Mutating an antibody Fv against a Levilactobacillus DUF5626 protein

The target is a DUF5626 domain-containing protein from Levilactobacillus, and the sequence shown may cover only one domain.

Target sequence: MHRFTPALLITLTTFGLALTAPTPTATAQAATWHKGTPKIIRGKWRGTTHKVKQIHYQGHADLIIKAKSITNNPALPPRDPNYSTKLHYKKTGKKTYTIKGRQYNNAPAKGVKITFKIKVYSHHKIHFKIMHDGRTGNNGIFHRA

The site combines short stretches of strand with loops that display prolines alongside polar and charged side chains. The binder is an antibody Fv.

Starting design: VH: QVQLQESGPGLVKPSETLSLTCTVSGFAMSTSVIHWVRQAPGKGLEWLGVINYRGSKLYNTPFTSRLTISVDTSKNQFSLKLSSVTAADTAVYYCAREQNYYFGHWGQGTLVTVSS VL: EIVLTQSPDFQSVTPKEKVTITCRASQSDKYRLHWYQQKPDQSPKLLIKHASELASGIPSRFSGSGSGTDFTLTINSLEAEDAATYYCQQTGDYTETFGQGTKLEIK

This is the structural model for those sequences.
């Protein structure tokens, strides 16, 4: 039984009721994946300083978001930066974007699928998260550098 | 071709400081991540620490009070100092280059003997 | 943090036979486990990267498998030159960890 088909038809019927007044700008749109990254997050970003006294370590993550690539350098441990390409994104919530792609370094030669979730607080402040990555030091608040 | 070569004195007296240099070539310094690993005679591999080209570093917990790792990018050199040595620090010391979480290139190793 | 336990510690082996070496990790990982061969008086040499990828120049008789906590290095037709000590290695949050080693000798 195809019980999900009627939900799409119900969404379409709401357009007919607002013909005489300006429709609010919050019209529902079908989400589509766009190539690359959202323009509003492009640039260089610096994560919060992370200090681990037990091993005498202090550092911060770095993030470079370009039109077609994301480079993230973890705060801990010091490693080669991660480099992800073949990026596509969509808006998945209020000021929230999901970006999917492949990471070809620090990974098997075929690359691994990678998903980023980014919430934009302002032009200068974002929350950046790598979904399903067990690594520490890359997730959290980043400020435009 | 990637090359790493350890150098330093072969004999160090107890309580003194062991000093080693790893000279590297054949890869860009801007991608360099160098680990130090040692191996006591007849024993397994023991990881000491890691440093990248920017001088960001991390030490294995037992060595945090005695170990210093540094980099001089103008000389393509990474250095290790281990203070207050004892006979237990007698080992072959290796530097190794990390790529993609594995150690693809190793130096030949240098034996350091701690003896009175 | 991560402990890698290899089995066996030592094995006396006959040429042409299949040899299996195991590495058990105290923390689960999909692919960040690597294998090295060390012959007497030599530096370690990378054999297997990311659990199952053969390193450049390594003979096809070597293979790796596993994920999670259990990983295996296999030598399908042992040659005399394979007498060596074998180490697994895994990256943790703060540290690198090696297994204690498995020494193979020829009978």
């Amino acid at each position: 039984m195809h019980r999900f088909t009627p939900a799409l038809l119900i969404t379409l019927t709401t357009f007919g009721l607002a013909l005489t007044a300006p429709t609010p700008t919050a019209t529902a749109q079908a989400a589509t994946w766009h190539k690359g990254t959202p323009k509003i997050i492009r640039g260089k970003w610096r994560g919060t300083t992370h200090k681990v006294k037990q091993i005498h370590y202090q550092g911060h993550a770095d993030l470079i978001i370009k039109a077609k690539s994301i480079t993230n350098n973890p705060a801990l441990p010091p490693r080669d930066p991660n480099y992800s390409t073949k990026l596509h994104y969509k808006k998945t919530g209020k000021k929230t974007y999901t970006i999917k792609g492949r990471q070809y370094n620090n990974a098997p030669a075929k690359g691994v699928k990678i998903t980023f979730k980014i919430k934009v607080y302002s032009h200068h402040k974002i929350h950046f998260k790598i979904m399903h990555d067990g690594r520490t030091g890359n997730n959290g608040i980043f400020h435009r550098a | 071709q990637v090359q790493l070569q350890e150098s330093g004195p072969g004999l160090v007296k107890p309580s003194e400081t062991l000093s080693l240099t790893c000279t590297v070539s054949g890869f860009a310094m801007s991608t360099s991540v160098i680990h130090w690993v040692r191996q006591a005679p007849g024993k397994g591999l023991e990881w000491l620490g890691v440093i990248n080209y920017r001088g960001s570093k991390l030490y294995n917990t037992p060595f945090t009070s005695r170990l210093t790792i540094s980099v001089d990018t103008s000389k393509n050199q990474f250095s290790l100092k281990l203070s207050s040595v004892t006979a237990a620090d007698t080992a072959v010391y290796y530097c190794a280059r990390e790529q993609n979480y594995y150690f693809g290139h190793w130096g030949q190793g240098t034996l350091v003997t701690v003896s009175s | 943090e991560i402990v890698l336990t290899q089995s066996p510690d030592f094995q006396s082996v006959t040429p042409k036979e299949k040899v299996t070496i195991t590495c058990r990790a105290s923390q689960s990982d999909k692919y960040r486990l690597h294998w090295y061969q060390q012959k007497p008086d030599q530096s370690p040499k990378l054999l297997i990267k990311h659990a199952s990828e053969l390193a450049s120049g390594i003979p096809s008789r070597f293979s790796g498998s596993g994920s999670g906590t259990d990983f295996t290095l296999t030598i399908n037709s042992l040659e005399a030159e394979d007498a060596a000590t074998y180490y697994c290695q895994q990256t943790g949050d703060y540290t690198e960890t090696f297994g204690q080693g498995t020494k193979l000798e020829i009978k």

Binder residues carry the prefix VH or VL, and residues without a prefix belong to the target. Numbering runs sequentially along each chain. All structures here are computed, so every effect on binding is a prediction rather than a measurement. Each candidate is built on and compared with the baseline, the best design so far.

1. What does VH N52F + VH K57L do to the starting design? In CDR-H2, VH N52 rests against the target's P78, while VH K57 only grazes Y57 and P78. The pair is predicted to be damaging and is dropped. No reliable bound arrangement emerges. Phenylalanine may be too bulky beside P78, but its effect cannot be separated from the loss of the lysine.

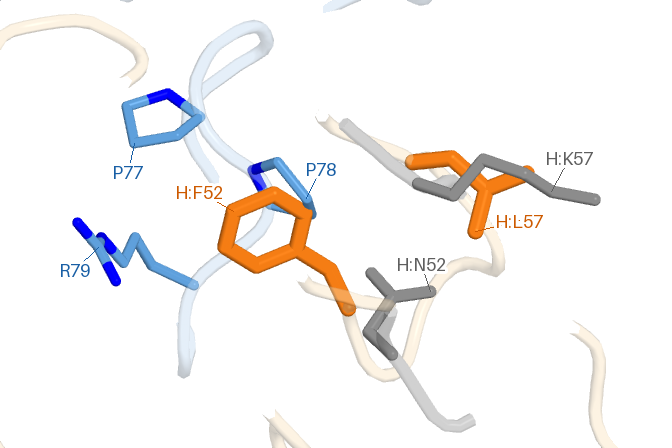
VH N52F + VH K57L is laid onto the baseline pose, with old side chains in gray, new ones in orange and target P77, P78 and R79 in blue. Only one of the repeated predictions is pictured each time, with dashes for its possible hydrogen bonds; the text follows the consensus of the predictions, so the two can differ.

2. How does VH L58Y + VH N100D + VL D93N fare? VH L58 lies against I55, L76 and P77. VH N100, in CDR-H3, touches N105 and hydrogen-bonds with N106, and VL D93 brushes P77. Predicted affinity decreases sharply, so the baseline stands. The candidate cannot be placed on the target with confidence, leaving it unclear which mutation is responsible.

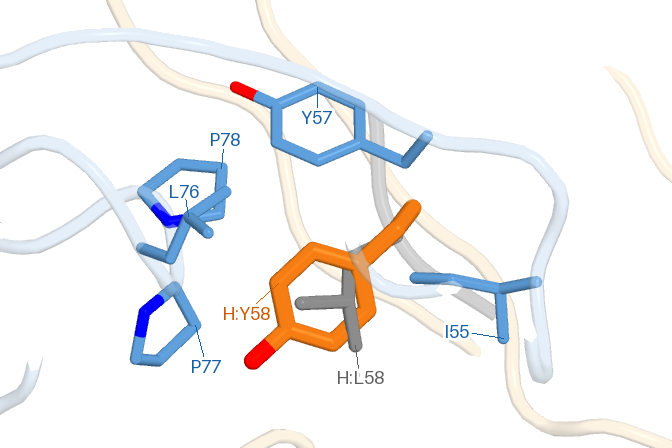
VH L58Y is shown with target I55, Y57, L76, P77 and P78.

3. What follows from VH L58F + VH Y101R? VH L58 covers the nonpolar patch of I55, L76 and P77, and VH Y101 in CDR-H3 leans on R79 and N106. Predicted affinity increases greatly, and this candidate becomes the baseline. VH F58 sits on L76 and P77. VH R101 keeps the tyrosine's partners and hydrogen-bonds to N106 through its own backbone, although it brings a positive charge close to R79. Elsewhere, VH S56 meets P78 and VH E98 bonds to the D80 backbone, while VH N100 loses its packing with N106 and VL Y94 leaves L76. An aromatic ring plausibly suits the leucine and proline surface, but neither mutation can be credited alone.

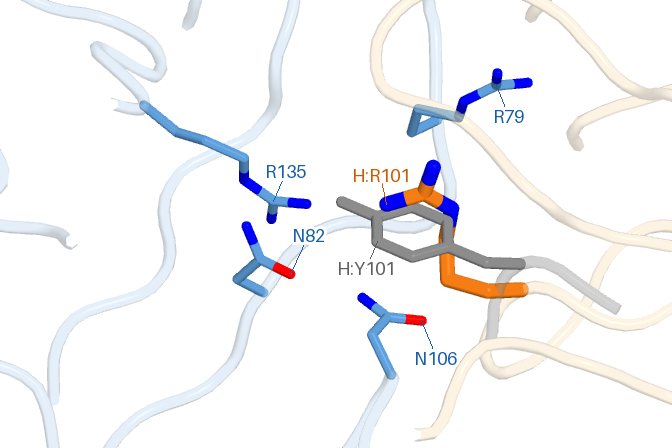
VH Y101R is shown with target R79, N82, N106 and R135.

4. What happens with VH R101G + VL Y31K? VH R101 lies along R79 and N106, and VL Y31 in CDR-L1 covers A107, P108 and V112. The combination is expected to hurt badly and is discarded. There is no dependable model of the complex. Glycine removes a central side chain and may loosen CDR-H3, while lysine would put a charge beside a nonpolar patch.

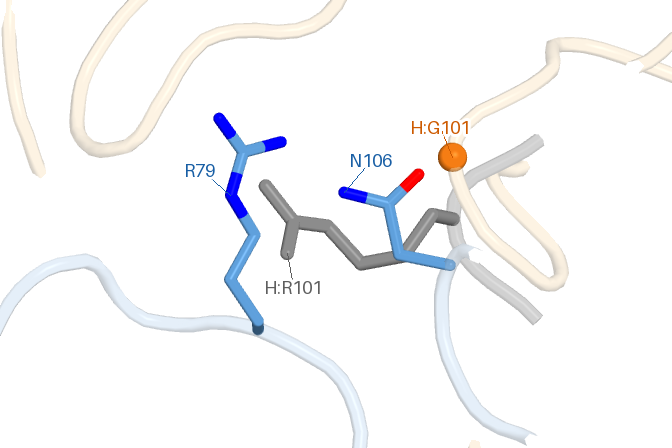
VH R101G appears beside target R79 and N106.

5. What is the effect of VH N52D alone? The asparagine touches P78, and aspartate offers nearly the same shape with a negative charge. The mutation is predicted to be advantageous and joins the baseline. VH D52 still touches P78, VH R54 gains a hydrogen bond to the P74 backbone, and VL Y94 returns to L76. VL R32 also no longer sits near the similarly charged R135. One possibility is that the aspartate helps position the nearby VH R54.

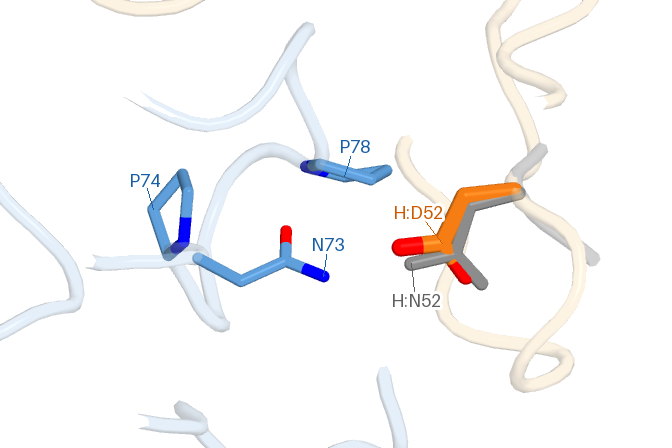
VH N52D is shown with target N73, P74 and P78.

6. Does VL K30R matter? This CDR-L1 lysine has no consistent partner on the target. Predicted affinity is essentially unchanged, and the baseline keeps lysine. Arginine finds no lasting contact here either, which probably explains why exchanging the basic residues does so little.

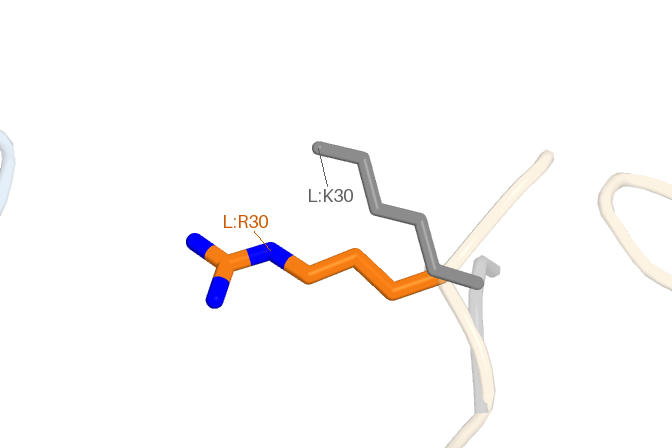
VL K30R is shown with no target residue near enough to draw.

7. How does the interface respond to VH F58M + VH E98Q + VH N100S? In the current baseline, VH F58 contacts I55, L76 and P77. VH E98 lies against R79 and D80 and bonds to the D80 backbone, while VH N100 hydrogen-bonds with D80 and N106. Predicted affinity decreases, and the set is left behind. VH M58 contacts P77 and P78 in place of the full nonpolar patch, and VH Q98 and VH S100 still form hydrogen bonds. VH S56 loses P78, and VL H50 loses its bond to A107. Removing the ring, the negative charge or both may account for the decline.

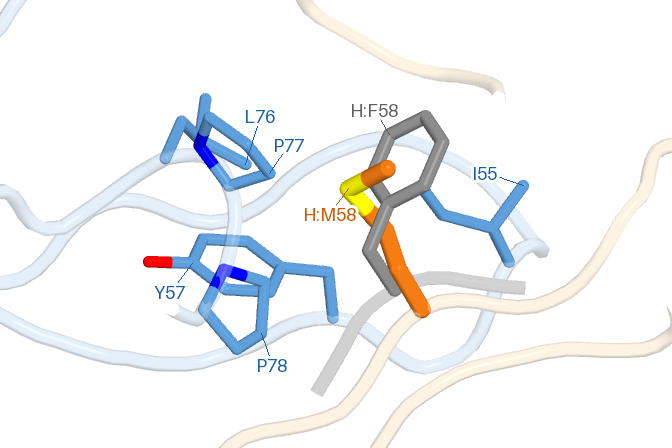
VH F58M appears with target I55, Y57, L76, P77 and P78.

8. What comes of VL G92D? This CDR-L3 glycine hydrogen-bonds to R79 through its backbone. The mutation is predicted to be tolerated, with no clear gain, and is not adopted. VL D92 makes no persistent target contact, while VL Y94 gives up L76 and bonds to the R135 backbone. These losses and gains may roughly cancel.

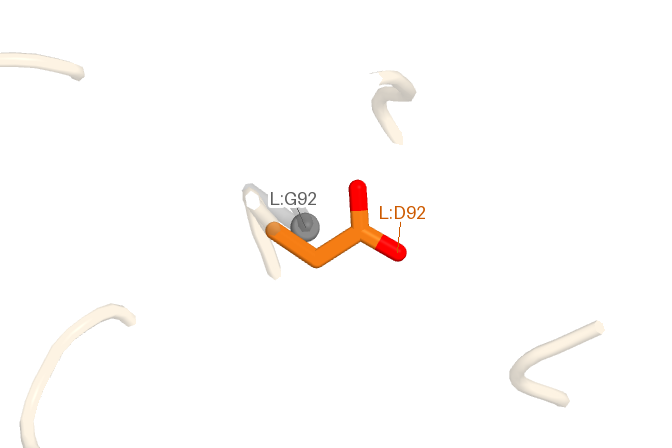
VL G92D is shown with no target residue within drawing distance.

9. What does VL Y31F change? The tyrosine rests on A107, P108 and V112, and phenylalanine lacks only its hydroxyl. Predicted affinity holds about level, so tyrosine stays. VL F31 retains just the P108 contact, suggesting that the hydroxyl and the wider coverage contribute little.

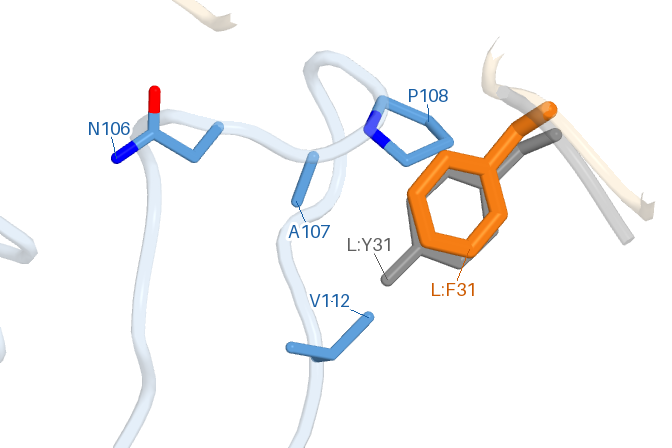
VL Y31F is shown with target N106, A107, P108 and V112.

10. Where does VH K57E + VH N100Y lead? VH K57 skims H56, Y57, Q58 and P78. VH N100 bonds to D80 and N106 through its backbone, and to the N106 backbone through its side chain. The pair is predicted to be severely damaging and is set aside. VH E57 remains peripheral. VH Y100 keeps the bonds made by its backbone and touches N105, but the side-chain bond to N106 disappears. A small polar residue may fit this spot better, although the charge reversal in CDR-H2 could also contribute.

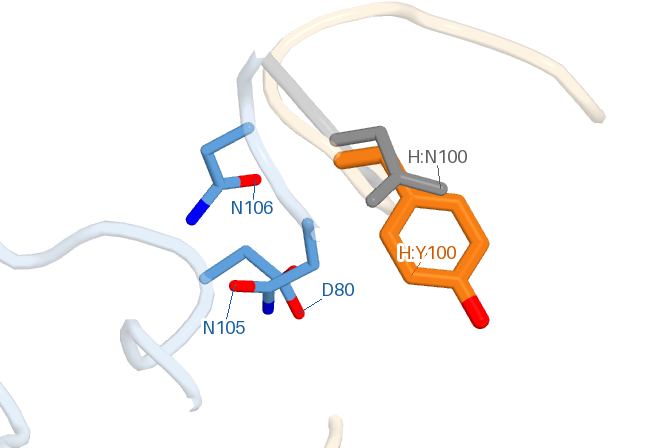
VH N100Y appears with target D80, N105 and N106.

11. What about VH F58V + VL Y31F + VL T95D? VH F58 spans I55, L76 and P77, VL Y31 covers A107, P108 and V112, and VL T95 just reaches R79. Together the mutations are expected to hurt, and none is kept. VH V58 touches P77 and P78 but misses I55 and L76, and neither new VL residue holds a target contact. Since VL Y31F is neutral alone, the likelier causes are the short valine and the added aspartate.

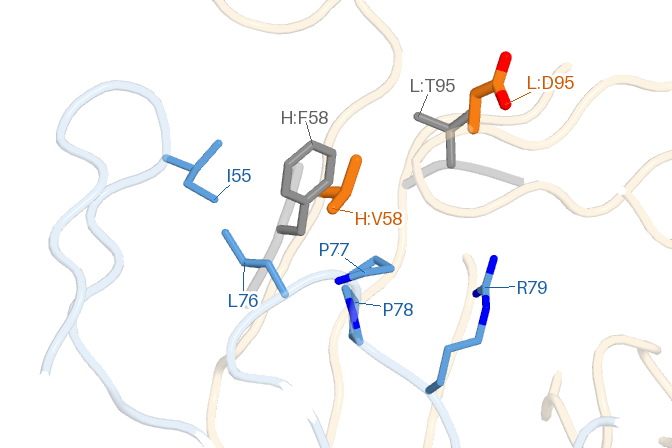
VH F58V and VL T95D are shown with target I55, L76, P77, P78 and R79.

12. How does VH I51R + VH D52N + VL E53L compare? VH I51 has only glancing contact with P78, which VH D52 sits against. VL E53 in CDR-L2 touches P108 and hydrogen-bonds to the A109 backbone. Predicted affinity decreases steeply, leaving the baseline in place. The binding geometry is too uncertain to read. The set undoes the helpful mutation of candidate 5, leucine cannot supply the glutamate's hydrogen bond, and arginine might disturb the CDR-H2 fold, so several causes are plausible.

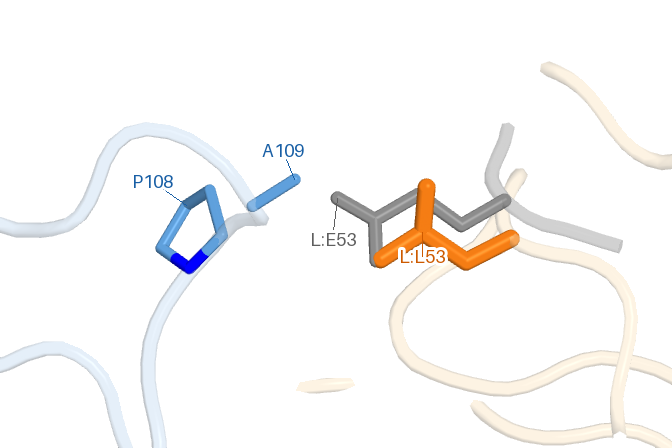
VL E53L appears beside target P108 and A109.

13. What does the charge reversal VH E98R bring? The glutamate nestles against R79 and D80 and bonds to the D80 backbone. Arginine is predicted to be highly damaging and is not retained. It forms a salt bridge with D80, but the binder shifts on the target. VH S56 trades P78 for a bond to Y57, and VL D93 gains a backbone bond to R79. Meanwhile, the VH N100 backbone loses its bond to N106, and VH R101 no longer lies against R79. A long positive side chain near R79 probably disrupts more than the new salt bridge repays.

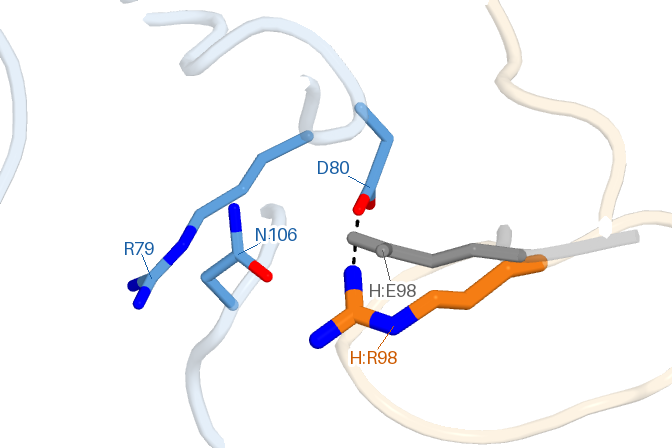
VH E98R is shown with target R79, D80 and N106.

14. What results from VL Y94T? This CDR-L3 tyrosine contacts L76 and P77 and hydrogen-bonds to T136. Threonine is predicted to be tolerated, though it does not displace the baseline. It only brushes P77 and R79. The contacts do not explain why so little changes, and the tyrosine may matter less than it appears to.

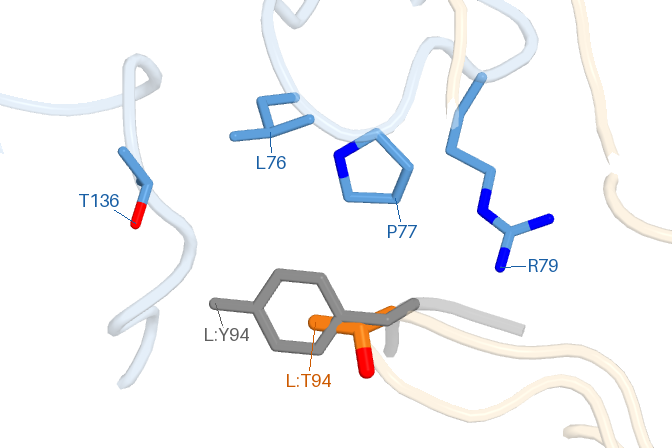
VL Y94T appears with target L76, P77, R79 and T136.

15. What happens with VH S56N + VL K30R + VL G92D? VH S56 touches P78, VL K30 has no regular partner, and the VL G92 backbone bonds to R79. The combination is expected to help and becomes the baseline. VH N56 hydrogen-bonds to the H60 backbone and contacts A75 and P78. VL R30 now forms a salt bridge with D133, while VL D92 has no stable contact. VL R32 and VL H50 also engage N106, and the VL D93 backbone bonds to R79. Each VL mutation is neutral alone, which hints at the asparagine's longer reach, but it is not tested separately and the new salt bridge suggests the mutations may cooperate.

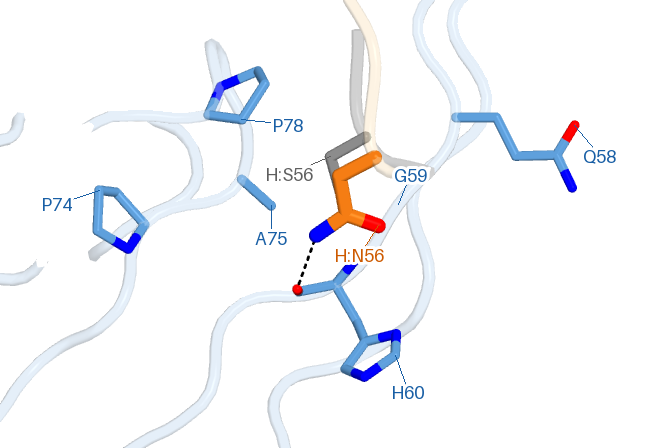
VH S56N is shown with target Q58, G59, H60, P74, A75 and P78.

16. What does VH E98Q do by itself? The glutamate lies against R79 and bonds to the D80 backbone, and glutamine is similar in size but uncharged. Predicted affinity decreases, so glutamate remains. VH Q98 scarcely reaches either residue. VH R101 gains a salt bridge with D80 and a bond to N82, but VL R32 and VL H50 lose contacts with N106, and VL E96 loses its packing against R79. Together with candidate 13, this suggests that a negative charge beside R79 helps organize the interface.

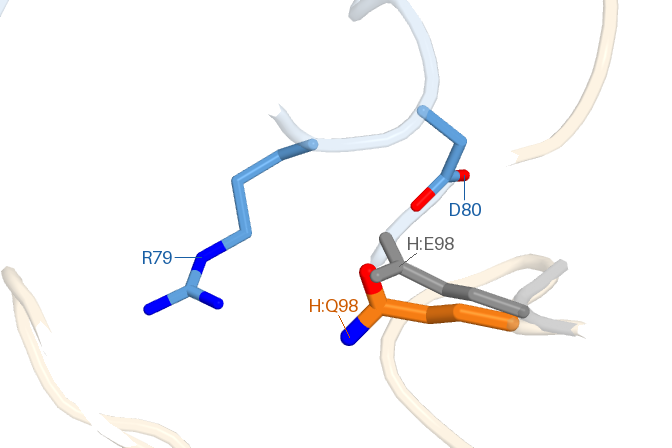
VH E98Q appears beside target R79 and D80.

17. How does VL Y31V + VL H50Y turn out? VL Y31 covers A107, P108 and V112, while VL H50 in CDR-L2 lies along N106, A107 and P108 and bonds to the A107 backbone. Predicted affinity stays about the same, as does the baseline. VL Y50 reproduces the histidine's contacts, whereas VL V31 merely grazes P108. VL R32 loses its bond to N106, and VL D93 and VL E96 give up contacts with R79. The new tyrosine may compensate, or the lost contacts may be minor.

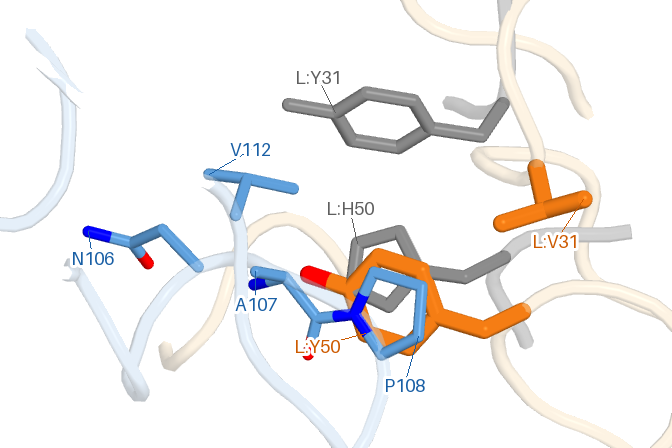
VL H50Y and VL Y31V are shown with target N106, A107, P108 and V112.

The best design overall is candidate 15, which carries VH N52D + VH S56N + VH L58F + VH Y101R + VL K30R + VL G92D. Its predicted affinity is far higher than that of the starting design, and its interface is modeled with confidence.

Final design: VH: QVQLQESGPGLVKPSETLSLTCTVSGFAMSTSVIHWVRQAPGKGLEWLGVIDYRGNKFYNTPFTSRLTISVDTSKNQFSLKLSSVTAADTAVYYCAREQNRYFGHWGQGTLVTVSS VL: EIVLTQSPDFQSVTPKEKVTITCRASQSDRYRLHWYQQKPDQSPKLLIKHASELASGIPSRFSGSGSGTDFTLTINSLEAEDAATYYCQQTDDYTETFGQGTKLEIK

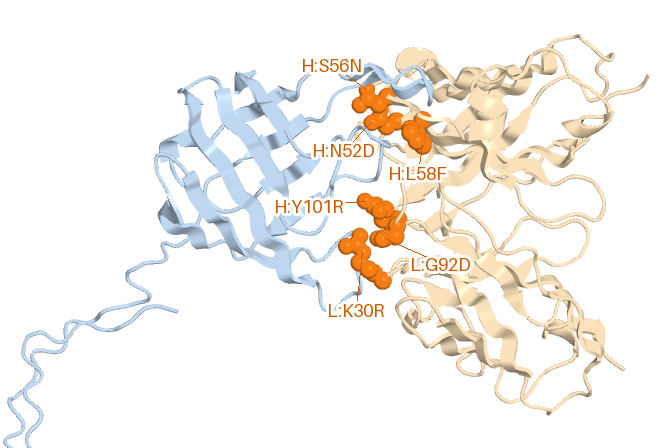
The final complex shows the target in pale blue and the binder in pale orange, with side chains that differ from the start as orange spheres.

So what does this target want from a binder? The predictions favor a close fit around its loop from P74 to D80. On the nonpolar side, they favor phenylalanine at VH 58 against I55, L76 and P77, with compact polar residues, VH D52 and VH N56, beside P78. Around R79, they favor an acid at VH 98, accompanied in the model by VL E96 and the long side chain of VH R101. The best design also keeps the small VH N100 bonded to D80 and N106, while VH R54 pairs with D62 and VL R30 and VL R32 pair with D133.

VL 31, VL 92 and VL 94 appear more forgiving, and VL 50 seems to accept another aromatic ring. The clearest thing to avoid is neutralizing or reversing the charge of VH E98. The predictions also disfavor phenylalanine at VH 52, tyrosine, methionine or valine at VH 58, replacing VH N100, and glycine at VH 101, though each of these is seen only alongside other mutations.